Nanobody swaps against a bacterial acyl-CoA thioesterase

Target, acyl-CoA thioesterase: MAVSEYRLRRRVQFYETDAAGIVHFSWFFRYMEEAEHALWREAGLSIHPPGAVIGWPRVAASFDFNRALRFEDEFEVRLRIADMTRRIIRYSCLLTKDEEQIATGTMTIACVRKGPTMRAIDIPDEIAKRLRADD

Starting nanobody, numbered sequentially along its chain: EVQLQASGGGLVQPGGSLRLSCAASGIIVSRYATSWYRQAPGKQREVVATILRDGFTVYQDSVEGRFTISRDMAKNTVYLQMNSLKPEDTAVYFCNAYTYRRGKLDYWGQGTQVTVSS

In silico complex, binder last:
Amino acid sequence: MAVSEYRLRRRVQFYETDAAGIVHFSWFFRYMEEAEHALWREAGLSIHPPGAVIGWPRVAASFDFNRALRFEDEFEVRLRIADMTRRIIRYSCLLTKDEEQIATGTMTIACVRKGPTMRAIDIPDEIAKRLRADD
Amino acid sequence: EVQLQASGGGLVQPGGSLRLSCAASGIIVSRYATSWYRQAPGKQREVVATILRDGFTVYQDSVEGRFTISRDMAKNTVYLQMNSLKPEDTAVYFCNAYTYRRGKLDYWGQGTQVTVSS
Repeated sequence: MAVSEYRLRRRVQFYETDAAGIVHFSWFFRYMEEAEHALWREAGLSIHPPGAVIGWPRVAASFDFNRALRFEDEFEVRLRIADMTRRIIRYSCLLTKDEEQIATGTMTIACVRKGPTMRAIDIPDEIAKRLRADD
Repeated sequence: EVQLQASGGGLVQPGGSLRLSCAASGIIVSRYATSWYRQAPGKQREVVATILRDGFTVYQDSVEGRFTISRDMAKNTVYLQMNSLKPEDTAVYFCNAYTYRRGKLDYWGQGTQVTVSS
């Protein structure tokens, strides 16, 4: 069954917080990437298997922040494949704590062939068949 | 029946502009990733610009800054505004609507010729 979503559960660690006592904004991008890698594992894939000739550069990422997270907060990162073309995967990301929206994010990656110049290529069928965009 | 009707091609001098239109029927364009492709004689078809369902746009490096993909929801139409045209932009341009869910749904319009001649 093709995978379209992953829910990552996390607890805020002290080293993720800043002098204001809240999670530094940069950690939200790391949480999103953790969820992405987990989504790929759920699909039976690795984003960077040994000897890979295909790469997945990030072409864009963003977050809108609504509420702060603090040390010991438990939260969920819901990552969904929002759209998928022959060459591009776009994710949407929702972070929640106790049903409250914490932040929303996006991330876009492109399929490239590694080499002297990176070239955009179609996502191989063996990868594409294991992933599915949102309905 | 799904139809994508591309129009707006023509002959233009280098540095000129054209606006391509892709009018859709049988689908709602905002429910699909929609793209413009082009194919020059003897070359492989290549994607030029894409607008995703949420409106995010992606461009081929060679056209970024010169071309703009957009859509008009009321007219169910996707556009490609092409500015600062160069001879290497000469090609047949095709519009495409694509989704990768429940198997591939992949709709193509007929091409419209763009010729940039000095």

Every structure and outcome here reflects how a prediction model sees the interface, and none comes from an experiment.

1. Swapping alanine 33 to asparagine, arginine 53 to glutamate and phenylalanine 56 to proline is strongly disfavored by the calculation. The mutant has no reliable pose. In the template (the best design so far, initially the starting nanobody), CDR2's Arg53 forms a salt bridge with target Asp83, and Phe56 rests against target Ala60, Arg90 and Thr108. Charge reversal and loss of the ring are both plausible causes.

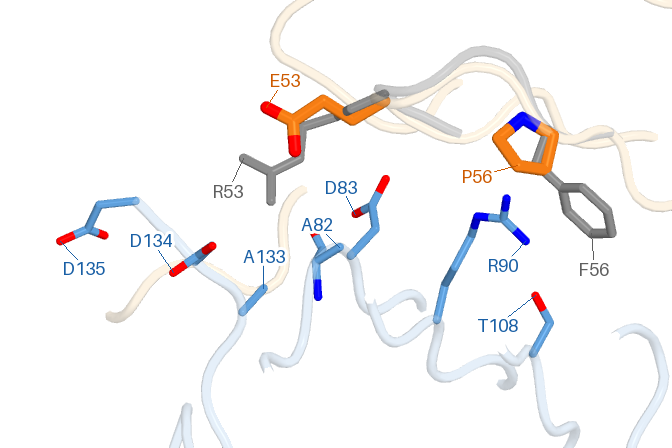
Arginine 53 to glutamate and phenylalanine 56 to proline, overlaid on the template pose near Asp83 and Arg90, with old side chains gray, new ones orange and target residues blue. Throughout, dashed lines are the polar contacts of just the one model drawn; some don't hold up in repeat predictions, and the text doesn't count them.

2. Arginine 53 to histidine alone brings a large predicted loss. Besides its salt bridge, Arg53 hydrogen-bonds to the backbone of target Ala82 and Asp134. Histidine is shorter and mostly neutral, so it probably cannot maintain that network, and the model finds no convincing complex.

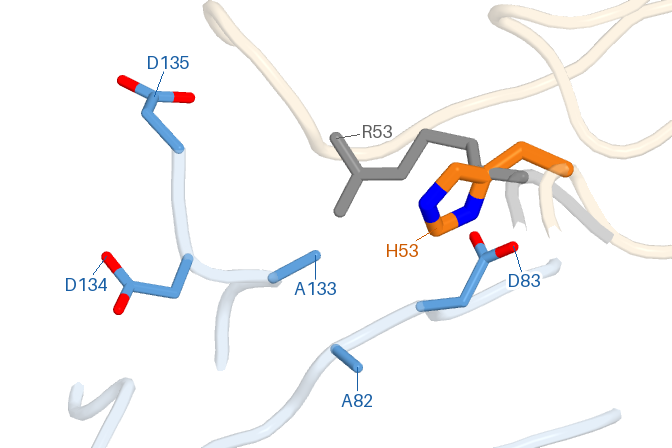
Arginine 53 to histidine, with target Ala82, Asp83 and Asp134.

3. Alanine 33 to glutamine ranks much worse. This CDR1 alanine only grazes target Asp83 and Thr85, yet the mutant cannot be placed with confidence. The likely reading is that there is little room for a longer side chain.

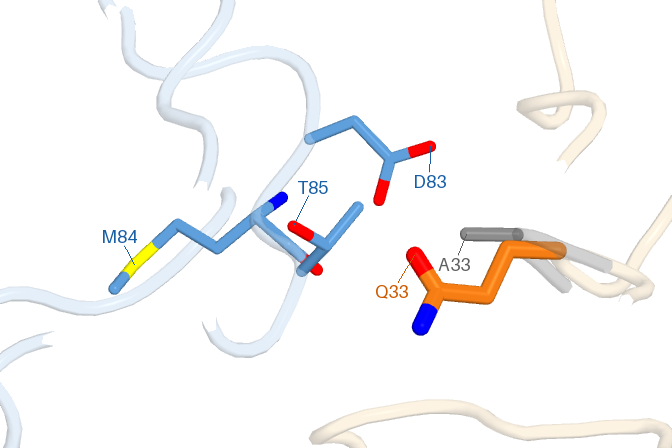
Alanine 33 to glutamine, with target Asp83, Met84 and Thr85.

4. For leucine 52 to glutamine, phenylalanine 56 to glycine and tyrosine 100 to arginine, the predicted effect is strongly negative. No dependable pose remains. Leu52 sits against target Asp83 and Arg90 in the template, and CDR3's Tyr100 against target Met84 and Ala128. With the Phe56 ring also gone, three packing residues change at once, so blame cannot be assigned.

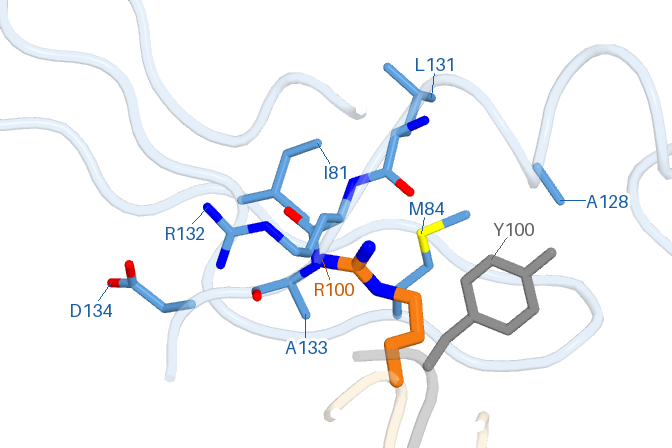
Tyrosine 100 to arginine, overlaid on the template pose near target Met84, Ala128 and Ala133.

5. Leucine 52 to glutamine with aspartate 106 to threonine is predicted to diminish binding greatly. Threonine cannot reproduce the salt bridge from CDR3's Asp106 to target Arg86, and glutamine makes a greasy contact polar. Either could explain why the pose becomes uncertain.

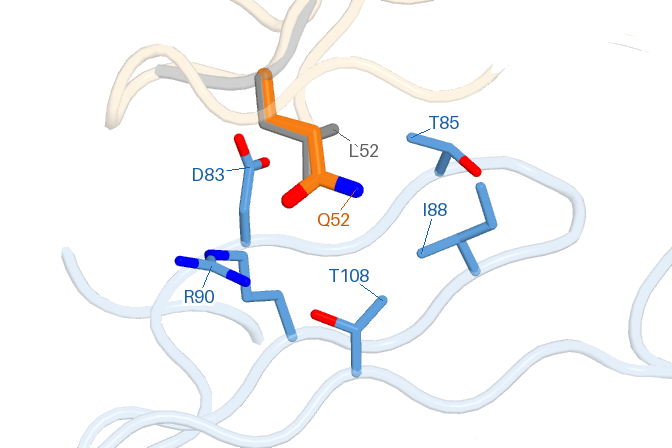
Leucine 52 to glutamine, overlaid on the template pose near target Asp83, Ile88 and Arg90.

6. Aspartate 54 to glutamate plus phenylalanine 56 to isoleucine ranks far worse. Both CDR2 residues meet target Arg90 in the template, Asp54 through a salt bridge. The swaps preserve charge and hydrophobicity but leave no trustworthy pose, suggesting that length or shape matters too.

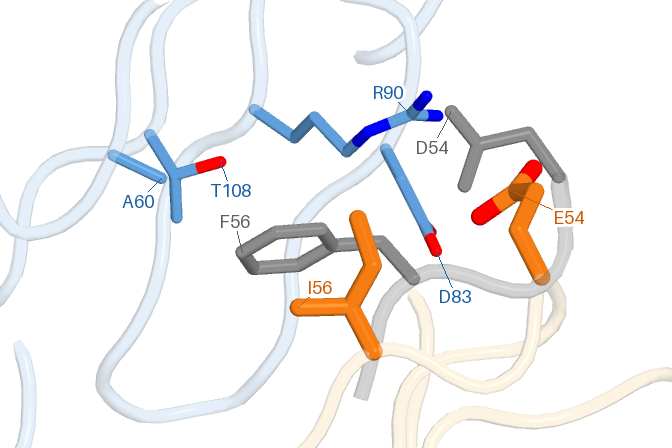
Aspartate 54 to glutamate and phenylalanine 56 to isoleucine, with target Ala60, Arg90 and Thr108.

7. Valine 58 to tyrosine, tyrosine 98 to arginine and tyrosine 100 to leucine give a predicted loss. Tyr58 keeps the contact with target Ile88 and adds Val59, but CDR3 fares poorly. Where Tyr98 lay against target Thr85 and Arg86, Arg98 puts a positive charge beside Arg86, a probable repulsion. Leu100 only brushes target Met84 and lacks Tyr100's backbone hydrogen bond to target Ala133. The nanobody's Arg102 also loses its salt bridge to target Asp135.

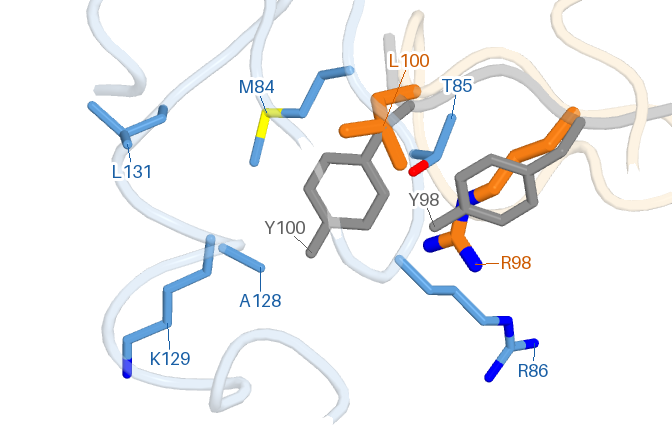
Tyrosine 98 to arginine and tyrosine 100 to leucine, with target Met84, Thr85, Arg86 and Ala128.

8. Leucine 52 to glutamine, now by itself, is heavily disfavored. The model again cannot settle on a pose, so this swap would suffice to account for mutants 4 and 5. Although target Asp83 and Arg90 are charged, leucine probably suits them by covering the nonpolar parts of their side chains.

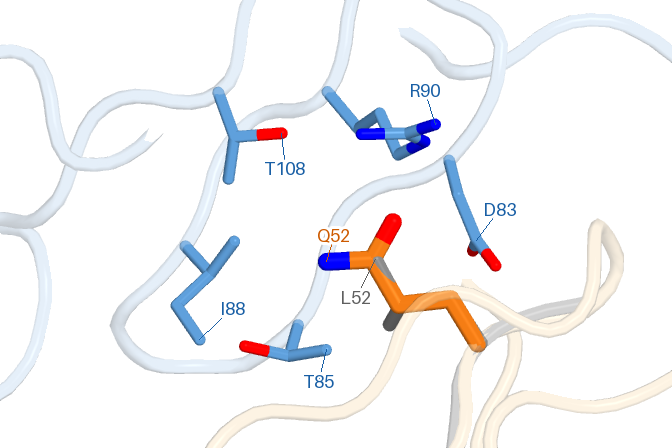
Leucine 52 to glutamine, overlaid on the template pose beside target Asp83, Thr85 and Arg90.

9. Tyrosine 98 to glutamate with arginine 102 to glycine yields a large predicted gain. Glu98 keeps the contact with target Thr85, forms a salt bridge with target Arg86 and hydrogen-bonds to its backbone. The nanobody's Tyr100 trades target Ala128 for Thr85 and Arg86. Gly102 gives up the Asp135 salt bridge, and the nanobody's Lys104 ends up near the like charge of Arg86. Pairing an acid with Arg86 is the natural explanation, though neither swap is tried alone. This becomes the template.

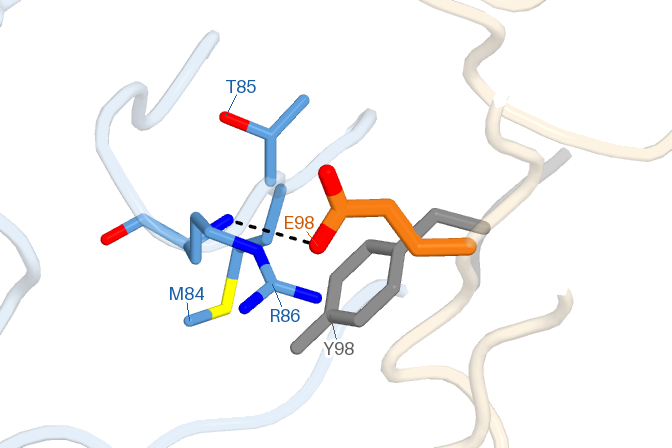
Tyrosine 98 to glutamate, with target Met84, Thr85 and Arg86.

10. The calculation strongly disfavors phenylalanine 56 to leucine. Leucine still reaches target Ala60, Arg90 and Thr108, but the nanobody's Arg53 and Tyr100 lose their hydrogen bonds to the backbone of target Asp134 and Ala133, respectively. The flat ring may seat the whole nanobody in a way that leucine cannot.

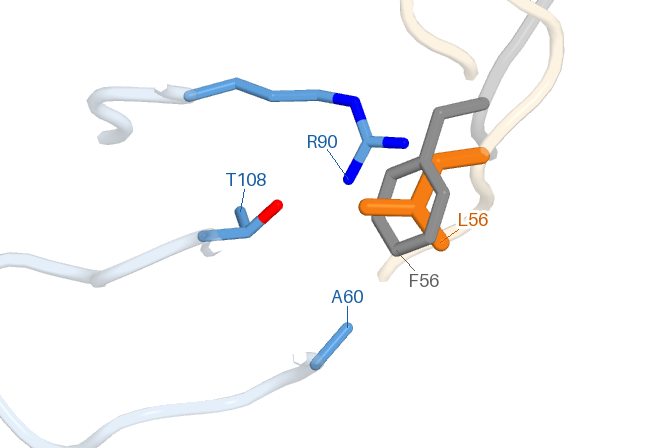
Phenylalanine 56 to leucine, with target Ala60, Arg90 and Thr108.

11. Arginine 101 to serine is predicted to boost binding. In the current template, this CDR3 arginine simply leans on target Ala133, with no salt bridge. Serine instead hydrogen-bonds to the backbone of target Asp134, so a short polar group seems to fit this loop better. The swap is carried forward.

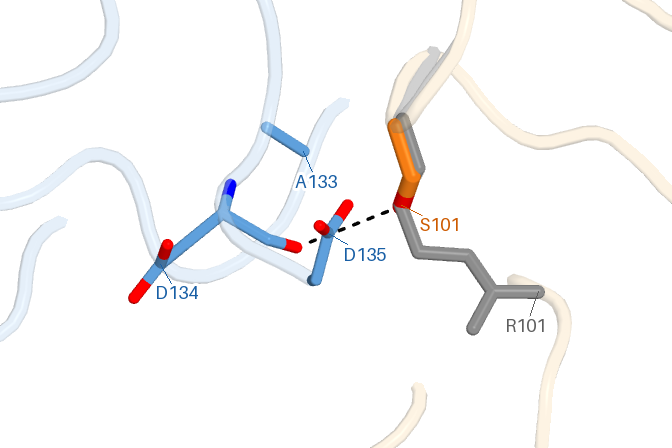
Arginine 101 to serine, with target Ala133, Asp134 and Asp135.

12. Threonine 50 to serine, phenylalanine 56 to isoleucine and tyrosine 100 to aspartate rank much worse, with no credible pose. Thr50 has only a glancing contact with target Thr85. Removing the rings at 56 and 100 is the likelier cause, since Tyr100 covers target Met84, Thr85 and Arg86, and aspartate offers little surface in its place.

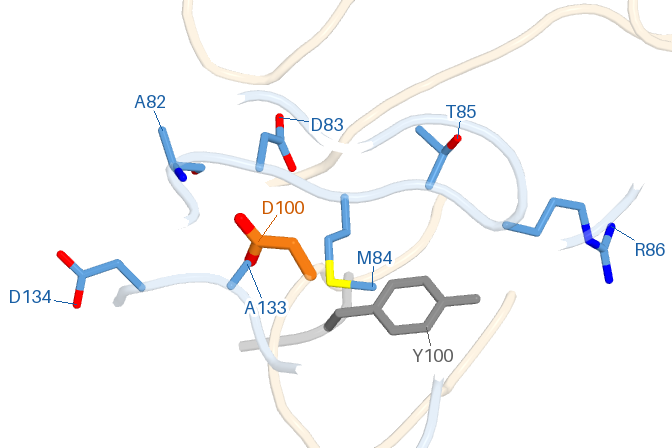
Tyrosine 100 to aspartate, overlaid on the template pose near target Met84, Thr85 and Arg86.

13. With alanine 33 to serine, glycine 103 to glutamate and lysine 104 to tyrosine, the predicted loss is large. Yet Ser33 hydrogen-bonds to target Asp83, and Tyr104 replaces a positive charge near target Arg86 with contacts to Thr85, Arg86 and Ala128. Glu103 makes no lasting contact. The nanobody's Tyr100 leaves Thr85 and Arg86, perhaps displaced by Tyr104, but it and Ser101 gain hydrogen bonds. The contacts do not clearly explain this result.

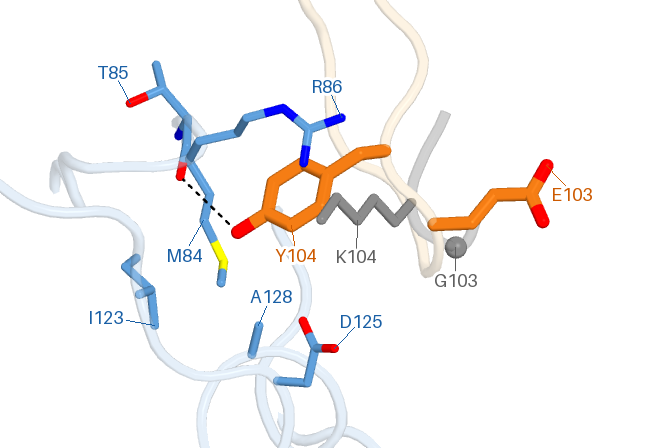
Glycine 103 to glutamate and lysine 104 to tyrosine, with target Thr85, Arg86 and Ala128.

14. Alanine 33 to tyrosine has a strongly negative predicted effect. Alanine sits lightly against target Asp83, Met84 and Thr85, and the bulky ring leaves no reliable pose. As with glutamine, crowding is the probable reason.

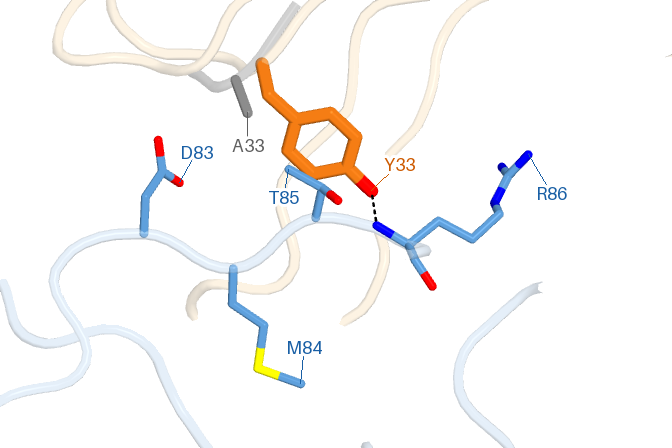
Alanine 33 to tyrosine, with target Asp83, Met84, Thr85 and Arg86.

15. Aspartate 54 to proline, glutamate 98 to glutamine and serine 101 to glutamine are predicted to diminish binding sharply. The mutant has no well-defined placement. It removes the negative charges facing target Arg90 and Arg86, constrains the CDR2 backbone and lengthens the side chain beside target Asp134. Their separate costs are unknown.

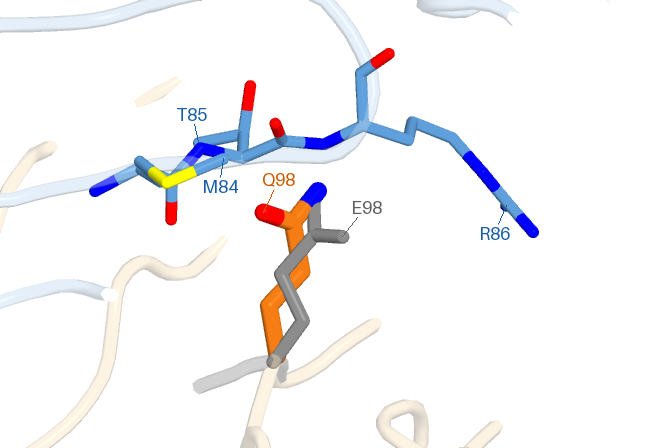
Glutamate 98 to glutamine, overlaid on the template pose near target Thr85 and Arg86.

16. Valine 58 to glutamine, tyrosine 100 to arginine and serine 101 to threonine rank worse. Gln58 still meets target Ile88. Arg100, however, only skims target Met84, Arg132 and Ala133, losing the tyrosine's packing and backbone hydrogen bond, while Thr101 drops the bond to target Asp134. A looser CDR3 is the likely cause.

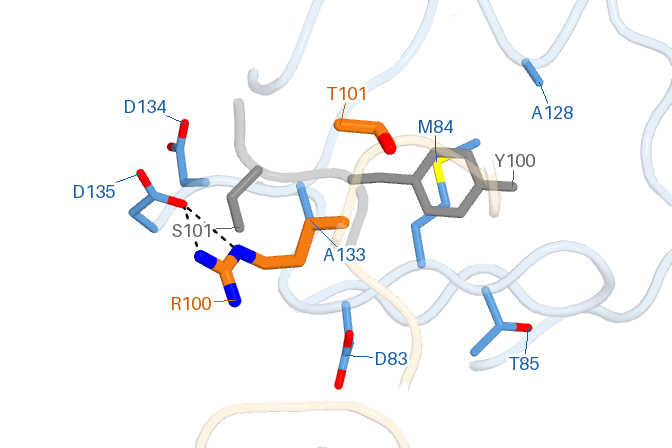
Tyrosine 100 to arginine and serine 101 to threonine, with target Met84, Ala133 and Asp134.

17. Threonine 34 to methionine, threonine 99 to serine and leucine 105 to arginine are favored by the calculation. None of these CDR1 and CDR3 positions contacts the target steadily, before or after. The nanobody's Glu98 now nestles against target Arg86, and its Lys104 no longer sits near that arginine. The benefit may come indirectly from loop shape, with no single swap isolated. All three are kept.

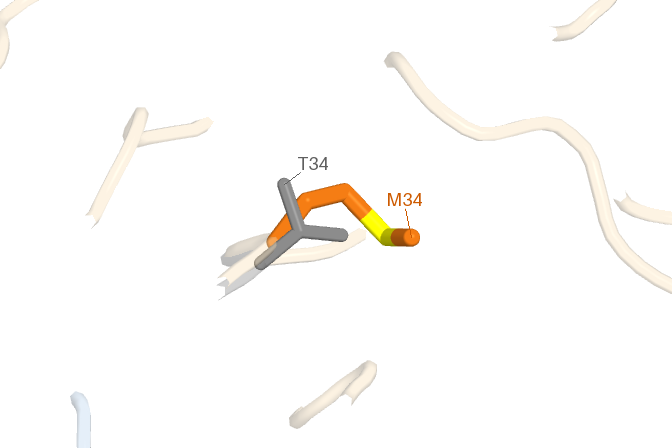
Threonine 34 to methionine, with no target residue close enough to be drawn.

Mutant 17 is the overall best, ranking far better than the start with a confidently predicted interface. It combines the swaps from mutants 9, 11 and 17.

Final nanobody: EVQLQASGGGLVQPGGSLRLSCAASGIIVSRYAMSWYRQAPGKQREVVATILRDGFTVYQDSVEGRFTISRDMAKNTVYLQMNSLKPEDTAVYFCNAESYSGGKRDYWGQGTQVTVSS

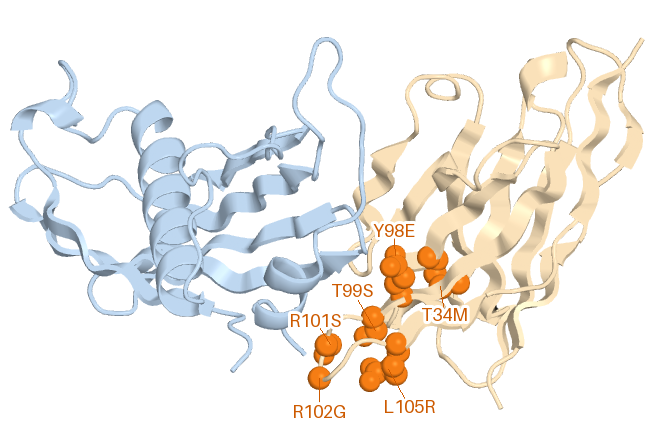
The whole final complex, with the target pale blue, the nanobody pale orange and side chains that differ from the start as orange spheres.

The predictions favor a nanobody that grips the target stretch from Ala82 to Arg90, plus the tail from Ala133 to Asp135. In CDR2, they favor hydrophobic Leu52, long, positive Arg53 facing target Asp83, and aromatic Phe56 against target Ala60, Arg90 and Thr108. Each has single-swap evidence behind it. Asp54 pairs with target Arg90, but is only changed in combination.

In CDR3, the favored design offers target Arg86 two acids, Glu98 and Asp106, backed by a hydrogen bond from framework Tyr37. Tyr100 covers target Met84 through Arg86, and small, polar Ser101 hydrogen-bonds to the tail, at Asp135 in the final model. The nanobody's Val47 and Val58 add contacts with target Arg87 and Ile88, respectively.

The calculations argue against enlarging Ala33, making position 52 polar, or replacing Arg53 or the Phe56 ring. Less directly, they also argue against losing Tyr100 or placing a positive charge beside target Arg86.